Scientist: I'll start with the sequences. The target is small ribosomal subunit protein cS23 from Corallinoideae, possibly one domain of it: MKKFTFKILWLENNVALAIDHVVDHGYSPLTSYFFWPRNDAWVQIKTELDSKPWISENDKIDLLNKATAIINYWQENGKEKSILKAQNKFPEFIFCGNN
The binder is an 88-residue minibinder, and this is the starting design: MTKEEKVEKFLKRAKKLFEKALKKWKKEEGIESELDYETEFSKDEGTPIKFLVYEDYNEDGKPIRGLSIDFFDIKGKIQYLISAFKYN
Where does the binder sit?

Colleague: On a patch of target strands, with Lys7, Leu9, Tyr27, Pro29, Phe35, Ile94 and Cys96, and on loops around Glu12, His25, Tyr33 and Arg38. The binder's third and fourth strands cover much of it: its Asp70 pairs with target Lys7, and its Phe72 lies against Leu9, Tyr33 and Cys96. The structures and the binding outcomes are all computed, not measured, so experiments could disagree.

Scientist: Take lysine in place of Ser83, on the binder's fourth strand. The serine hydrogen-bonds to target Lys7 and Asp20 and rests against Tyr27 and Pro29. What does the mutation do?

Colleague: The design is predicted to bind far more weakly, so the start remains the incumbent. The model finds no placement it trusts. Probably a long, positive side chain is too big here and is repelled by target Lys7.

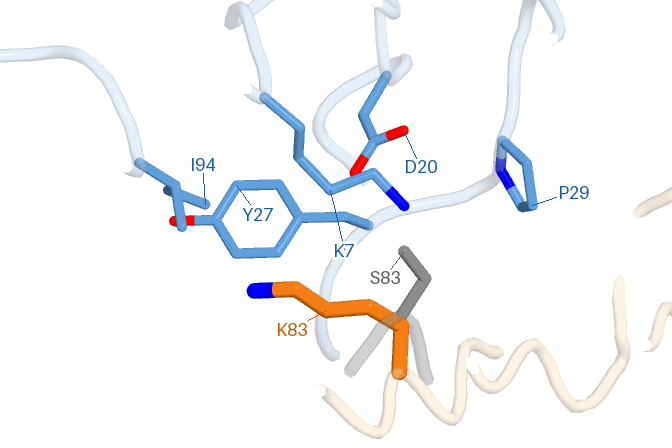
Lysine in place of Ser83 (old side chain gray, new one orange, target blue), with target Lys7, Asp20, Tyr27, Pro29 and Ile94. The close-ups each come from a single predicted structure, whose polar contacts are dashed; some don't hold up in repeat predictions, and the text doesn't count them.

Scientist: Next door is Ile82, with no steady contact to the target. What about glutamate in its place?

Colleague: This one is predicted to bind more tightly and becomes the incumbent. Glu82 touches nothing on the target either. Elsewhere, binder Glu40 gains a hydrogen bond to Ser32, Leu52 reaches Pro29 and Leu81 reaches Ile94, while Ser83 loses its bonds to Lys7 and Asp20. Why a mutation without contacts has this effect is unclear.

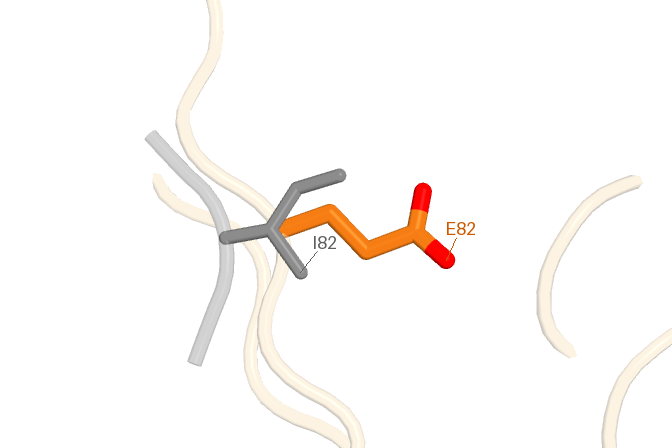
Glutamate in place of Ile82, with no target residue close enough to be drawn.

Scientist: Now four together: glutamate in place of Asp70, isoleucine in place of Gln79, tyrosine in place of Lys86 and glutamine in place of Asn88. Asp70 holds target Lys7 and Tyr33, Gln79 bonds to the backbone of Gly97, Lys86 pairs backbone to backbone with His25, and Asn88 bonds to Asp24.

Colleague: Predicted binding is far weaker, and the incumbent stays. No trustworthy placement survives. The set disturbs several polar contacts at once, which may be the trouble, but the blame can't be divided among the four.

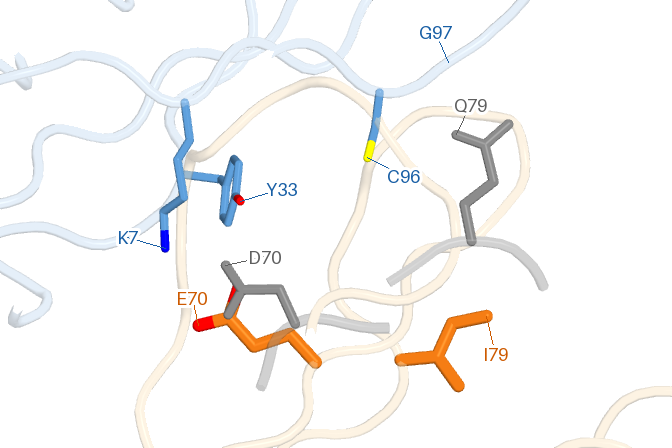
Glutamate in place of Asp70 and isoleucine in place of Gln79, with target Lys7, Tyr33, Cys96 and Gly97.

Scientist: Asp73, on the third strand, has no steady target contact. Suppose tyrosine replaces it?

Colleague: That design is predicted to bind more weakly, so it is set aside. Tyr73 makes no steady contact itself. The contacts of Glu40 with Ser32, Leu52 with Pro29 and Leu81 with Ile94 disappear, though Ser83 regains Lys7 and Asp20. The loss may come through these indirect shifts.

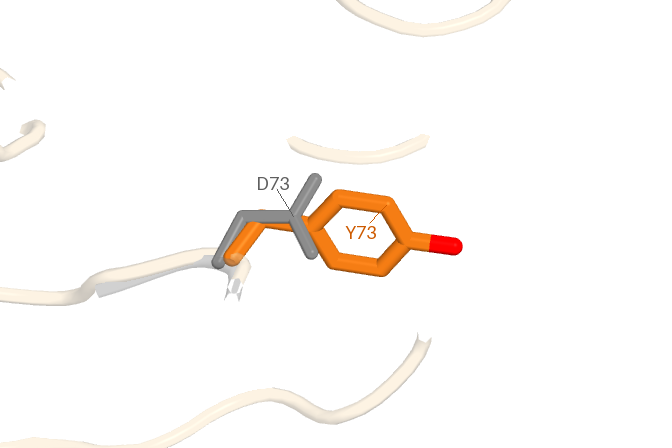
Tyrosine in place of Asp73, with no target residue close enough to be drawn.

Scientist: Pro48, on the second strand, rests against target Tyr33 and Phe35. How does isoleucine do there?

Colleague: It is predicted to bind more tightly, and it is the new incumbent. Ile48 keeps both aromatic neighbors and adds Leu9, so the likely gain is more greasy surface buried against a greasy patch.

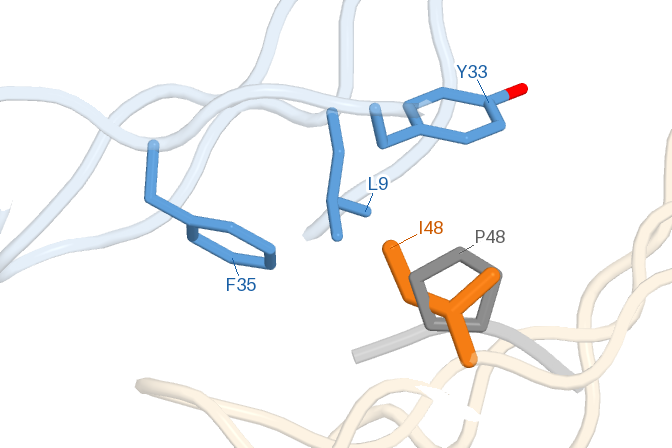
Isoleucine in place of Pro48, with target Leu9, Tyr33 and Phe35.

Scientist: Another set of four: isoleucine in place of Glu40, arginine in place of Ser42, histidine in place of Tyr80 and alanine in place of Leu81. Glu40 hydrogen-bonds to Ser32, Ser42 grazes Phe35, Tyr80 grazes Cys96, and Leu81 is packed among Lys7, Ile94 and Cys96.

Colleague: Far weaker binding is predicted, and the incumbent is unchanged. The binder settles in a different pose, where Ala81 only brushes Val23, Tyr27 and Ser28 and the other three have no steady contact. Losing leucine's bulk could contribute, but the mutations aren't separated.

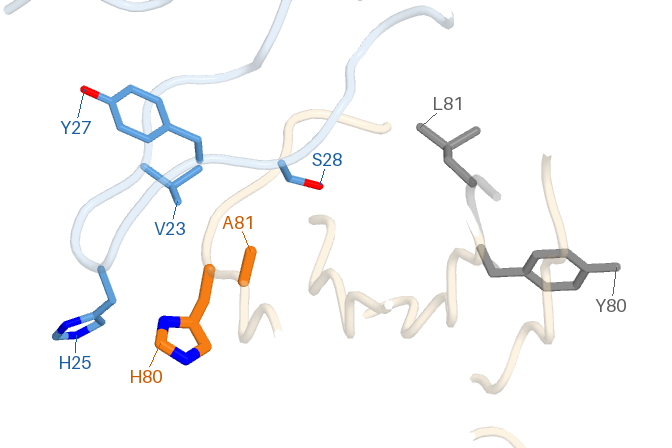
Alanine in place of Leu81 and histidine in place of Tyr80, with target Val23, His25, Tyr27 and Ser28.

Scientist: Back to Ser42 alone, on the first strand, grazing Phe35. What if it becomes aspartate?

Colleague: The prediction is tighter binding, and aspartate is carried forward. Asp42 forms a salt bridge with target Arg38, and binder Lys50 gains a hydrogen bond to the backbone of Thr31. Opposite charges meeting is the likely reason.

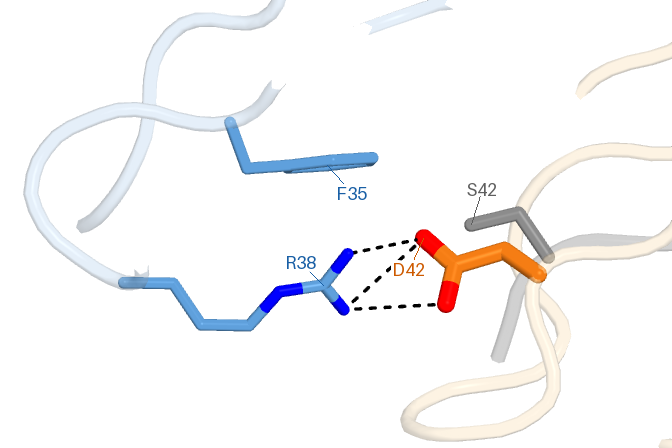
Aspartate in place of Ser42, with target Phe35 and Arg38.

Scientist: Then asparagine in place of Asp42, methionine in place of Lys50, valine in place of Ile74 and glutamate in place of Tyr87. Asp42 holds Arg38; Lys50 sits near the like-charged Lys7 but bonds to Thr31; Ile74 packs on Gly97 and Asn98; Tyr87 touches Val23 and Ser28.

Colleague: Predicted binding is about the same, so the incumbent stays. The salt bridge to Arg38 goes, as do the hydrogen bonds to Thr31 and Ser28. Met50 packs on Ser32 and Tyr33, and Val74 keeps the isoleucine's contacts. Losses and gains may cancel, with Met50 also removing a positive charge near Lys7.

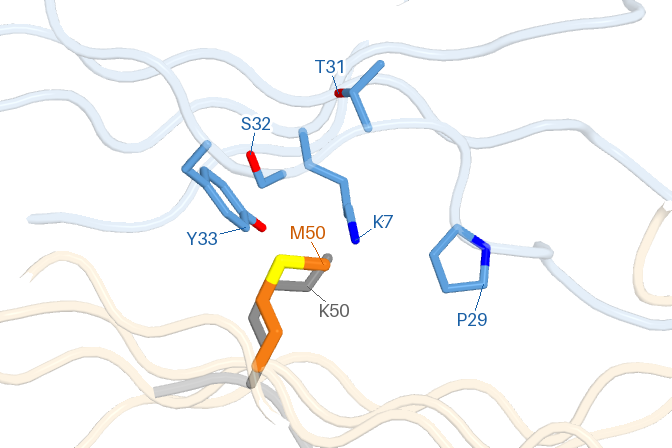
Methionine in place of Lys50, with target Lys7, Pro29, Thr31, Ser32 and Tyr33.

Scientist: Gly46 is in a loop and has no steady contact. What happens with aspartate?

Colleague: It is predicted to bind more weakly, and glycine stays. Asp46 does reach target Leu11, so the contacts alone don't explain the drop.

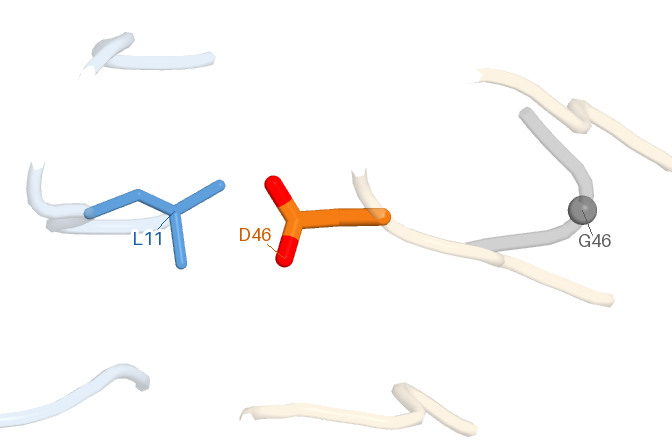
Aspartate in place of Gly46, with target Leu11.

Scientist: And tyrosine in place of Ile74, the third-strand residue on Gly97 and Asn98?

Colleague: No real change is predicted, and the incumbent is kept. Tyr74 packs on Leu11 and Asn98 and bonds to the backbone of Glu12, but Ile48 loses Tyr33 and Lys50 loses Thr31. The new contacts are probably paid for by the lost ones.

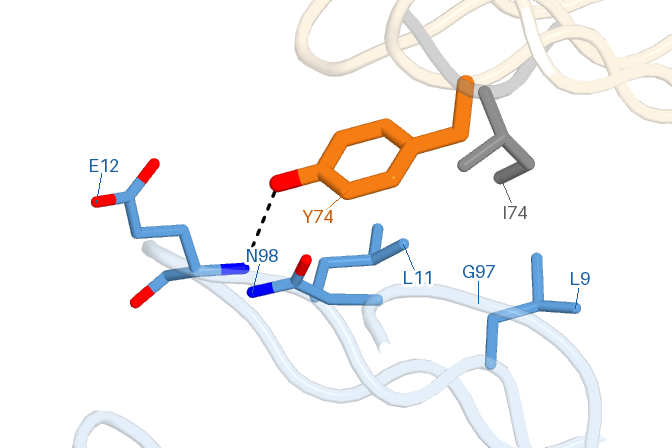
Tyrosine in place of Ile74, with target Leu9, Leu11, Glu12, Gly97 and Asn98.

Scientist: Leu81 again, by itself this time, amid Lys7, Ile94 and Cys96. Does phenylalanine suit it?

Colleague: Weaker binding is predicted, so leucine stays. Phe81 trades Cys96 for Tyr27, and Lys50 loses its bond to Thr31. The larger, flat ring probably fits this pocket less well.

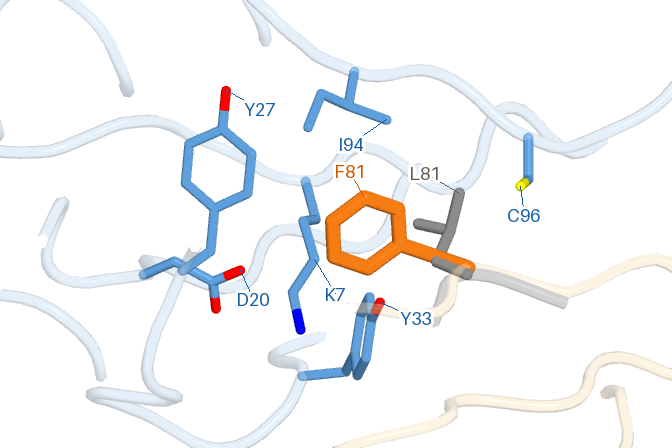
Phenylalanine in place of Leu81, with target Lys7, Asp20, Tyr27, Tyr33, Ile94 and Cys96.

Scientist: Asp70 alone, then: asparagine, nearly the same size but uncharged, in place of the residue that holds Lys7 and Tyr33.

Colleague: The design is predicted to bind far more weakly, and aspartate is retained. Asn70 still packs on Tyr33, but the salt bridge to Lys7 and the hydrogen bond to Tyr33 are gone. The negative charge is likely what matters.

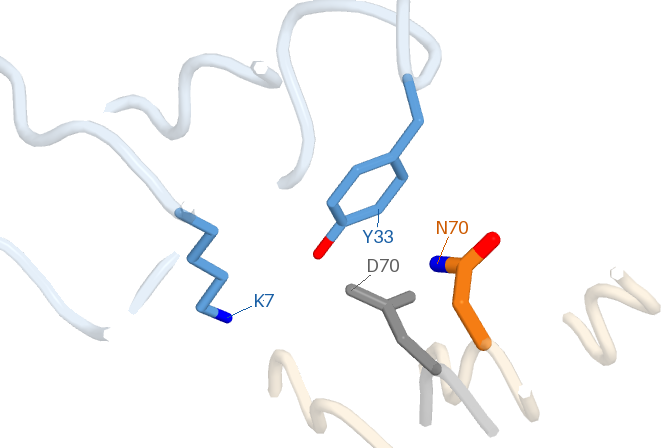
Asparagine in place of Asp70, with target Lys7 and Tyr33.

Scientist: A similar swap on the first strand puts glutamine in place of Glu40, which bonds to and packs on Ser32.

Colleague: This also comes out as predicted weaker binding, though not so severely, and glutamate remains. Gln40 only grazes Ser32, and Lys50 loses Thr31. The lost hydrogen bond is a plausible cause.

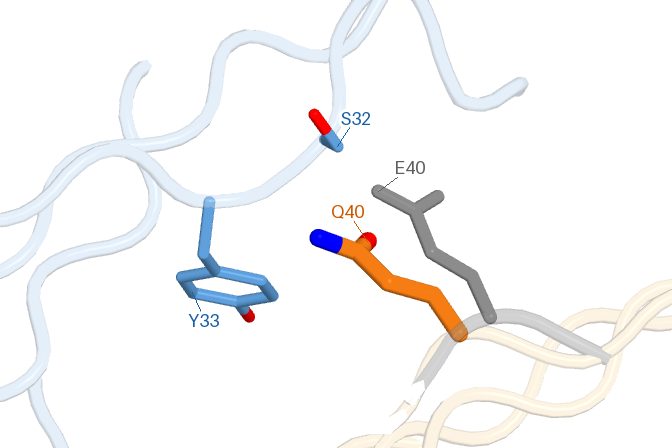
Glutamine in place of Glu40, with target Ser32 and Tyr33.

Scientist: Consider isoleucine in place of Leu11, serine in place of Lys43, aspartate in place of Gly46 and glycine in place of Asp56. None of the old residues has a steady target contact.

Colleague: Together they are predicted to bind more tightly, and all four are carried forward. Asp46 just grazes target Leu11, which Ile74 now packs on. Since Asp46 alone is predicted to weaken binding, its partners or the combination must offset that; the contacts don't show how.

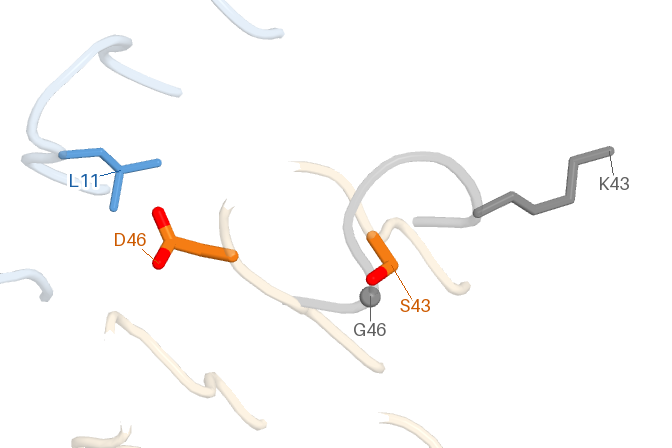
Aspartate in place of Gly46 and serine in place of Lys43, with target Leu11.

Scientist: Next, glutamine in place of Glu45, phenylalanine in place of Ile48, valine in place of Ala84 and phenylalanine in place of Tyr87. Glu45 bonds to Asn13, Ile48 packs on Leu9, Tyr33 and Phe35, Ala84 grazes His25 and Gly26, and Tyr87 touches Val23 and Ser28.

Colleague: Predicted binding falls far below the incumbent, which stays. Phe48 keeps only Tyr33, Gln45 barely meets Asn13, and Phe87 loses the bond to Ser28. Poorer packing and fewer polar contacts may both count, but no single mutation can be blamed.

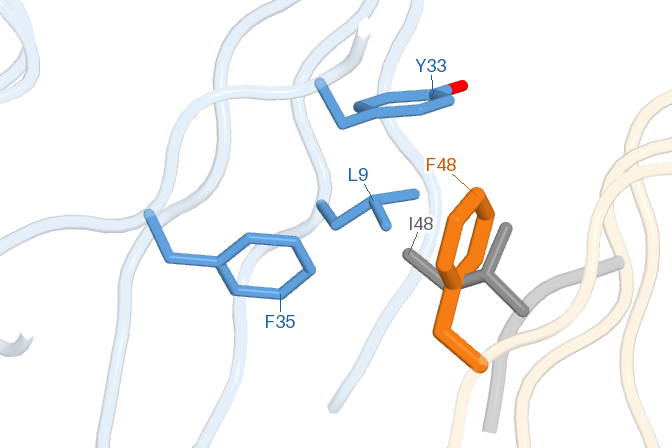
Phenylalanine in place of Ile48, with target Leu9, Tyr33 and Phe35.

Scientist: Asp42 pairs with Arg38 and packs on Phe35. Glutamate has the same charge and is one carbon longer. Does it substitute?

Colleague: Not in the predictions: binding is modelled as far weaker, with no trustworthy placement, so aspartate stays. As the charge is unchanged, the extra length is the likely problem.

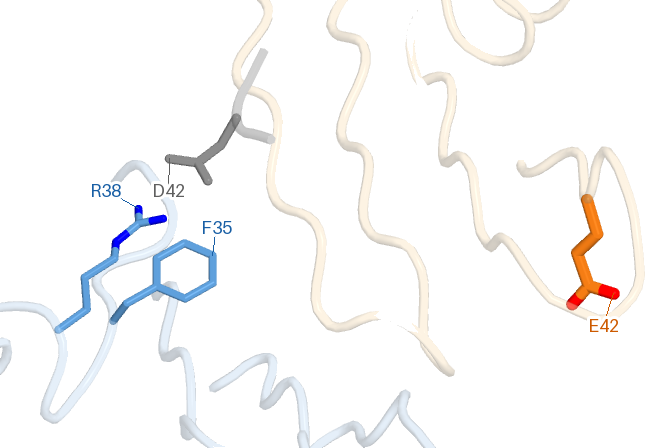
Glutamate in place of Asp42, with target Phe35 and Arg38.

Scientist: And alanine in place of Asp42, tyrosine in place of Asp46, aspartate in place of Leu52 and phenylalanine in place of Leu81? Asp42 holds Arg38, Asp46 grazes Leu11, Leu52 packs on Pro29, and Leu81 sits among Lys7, Ile94 and Cys96.

Colleague: Far weaker binding is predicted, again without a reliable placement, and the incumbent holds. The set removes a charge partner for Arg38 and puts a charge where Leu52 meets Pro29; either could hurt, but they aren't separated.

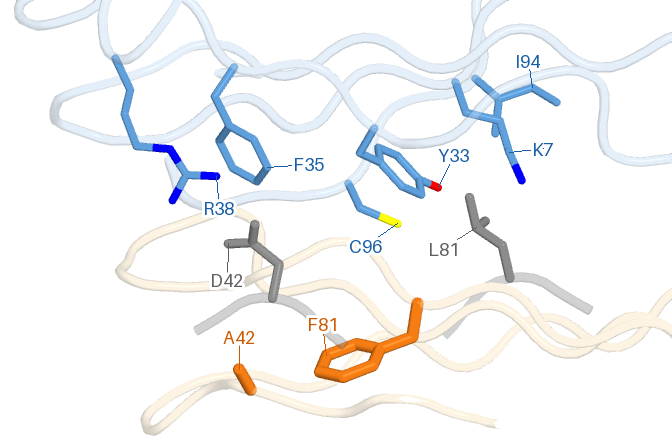
Phenylalanine in place of Leu81 and alanine in place of Asp42, with target Lys7, Tyr33, Phe35, Arg38, Ile94 and Cys96.

Scientist: So which design is best overall?

Colleague: The one with Ile11, Asp42, Ser43, Asp46, Ile48, Gly56 and Glu82, predicted to bind far more tightly than the start: MTKEEKVEKFIKRAKKLFEKALKKWKKEEGIESELDYETEFDSDEDTIIKFLVYEGYNEDGKPIRGLSIDFFDIKGKIQYLESAFKYN

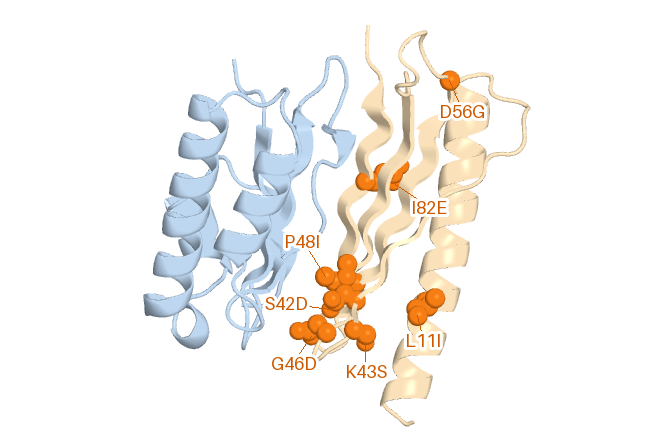
The whole final complex, target pale blue and binder pale orange, with side chains that differ from the start as orange spheres.

Scientist: What does this target want from a binder?

Colleague: The predictions favor negative side chains of the right length facing its positive ones. Aspartate at 70 answers Lys7, and neutral asparagine fails there. Aspartate at 42 answers Arg38 better than serine, while glutamate fares badly; asparagine is tolerated there only within a set that changes other positions too. Glutamate at 40 suits Ser32 better than glutamine.

Scientist: And the greasy part?

Colleague: Medium-sized, branched side chains do well: isoleucine at 48 over proline, against Leu9, Tyr33 and Phe35, and leucine at 81 over phenylalanine. Phenylalanine at 48 and alanine at 81 appear only in failing sets, so the evidence against them is weaker. Position 74 is forgiving: tyrosine alone, or valine within a set, changes little.

Scientist: What should be avoided?

Colleague: Lysine at 83, close to target Lys7, above all. Positions without target contacts need care too: glutamate at 82 helps and tyrosine at 73 hurts, for reasons the contacts leave open. Aspartate at 46 depends on its company, weakening predicted binding alone yet belonging to a set that strengthens it.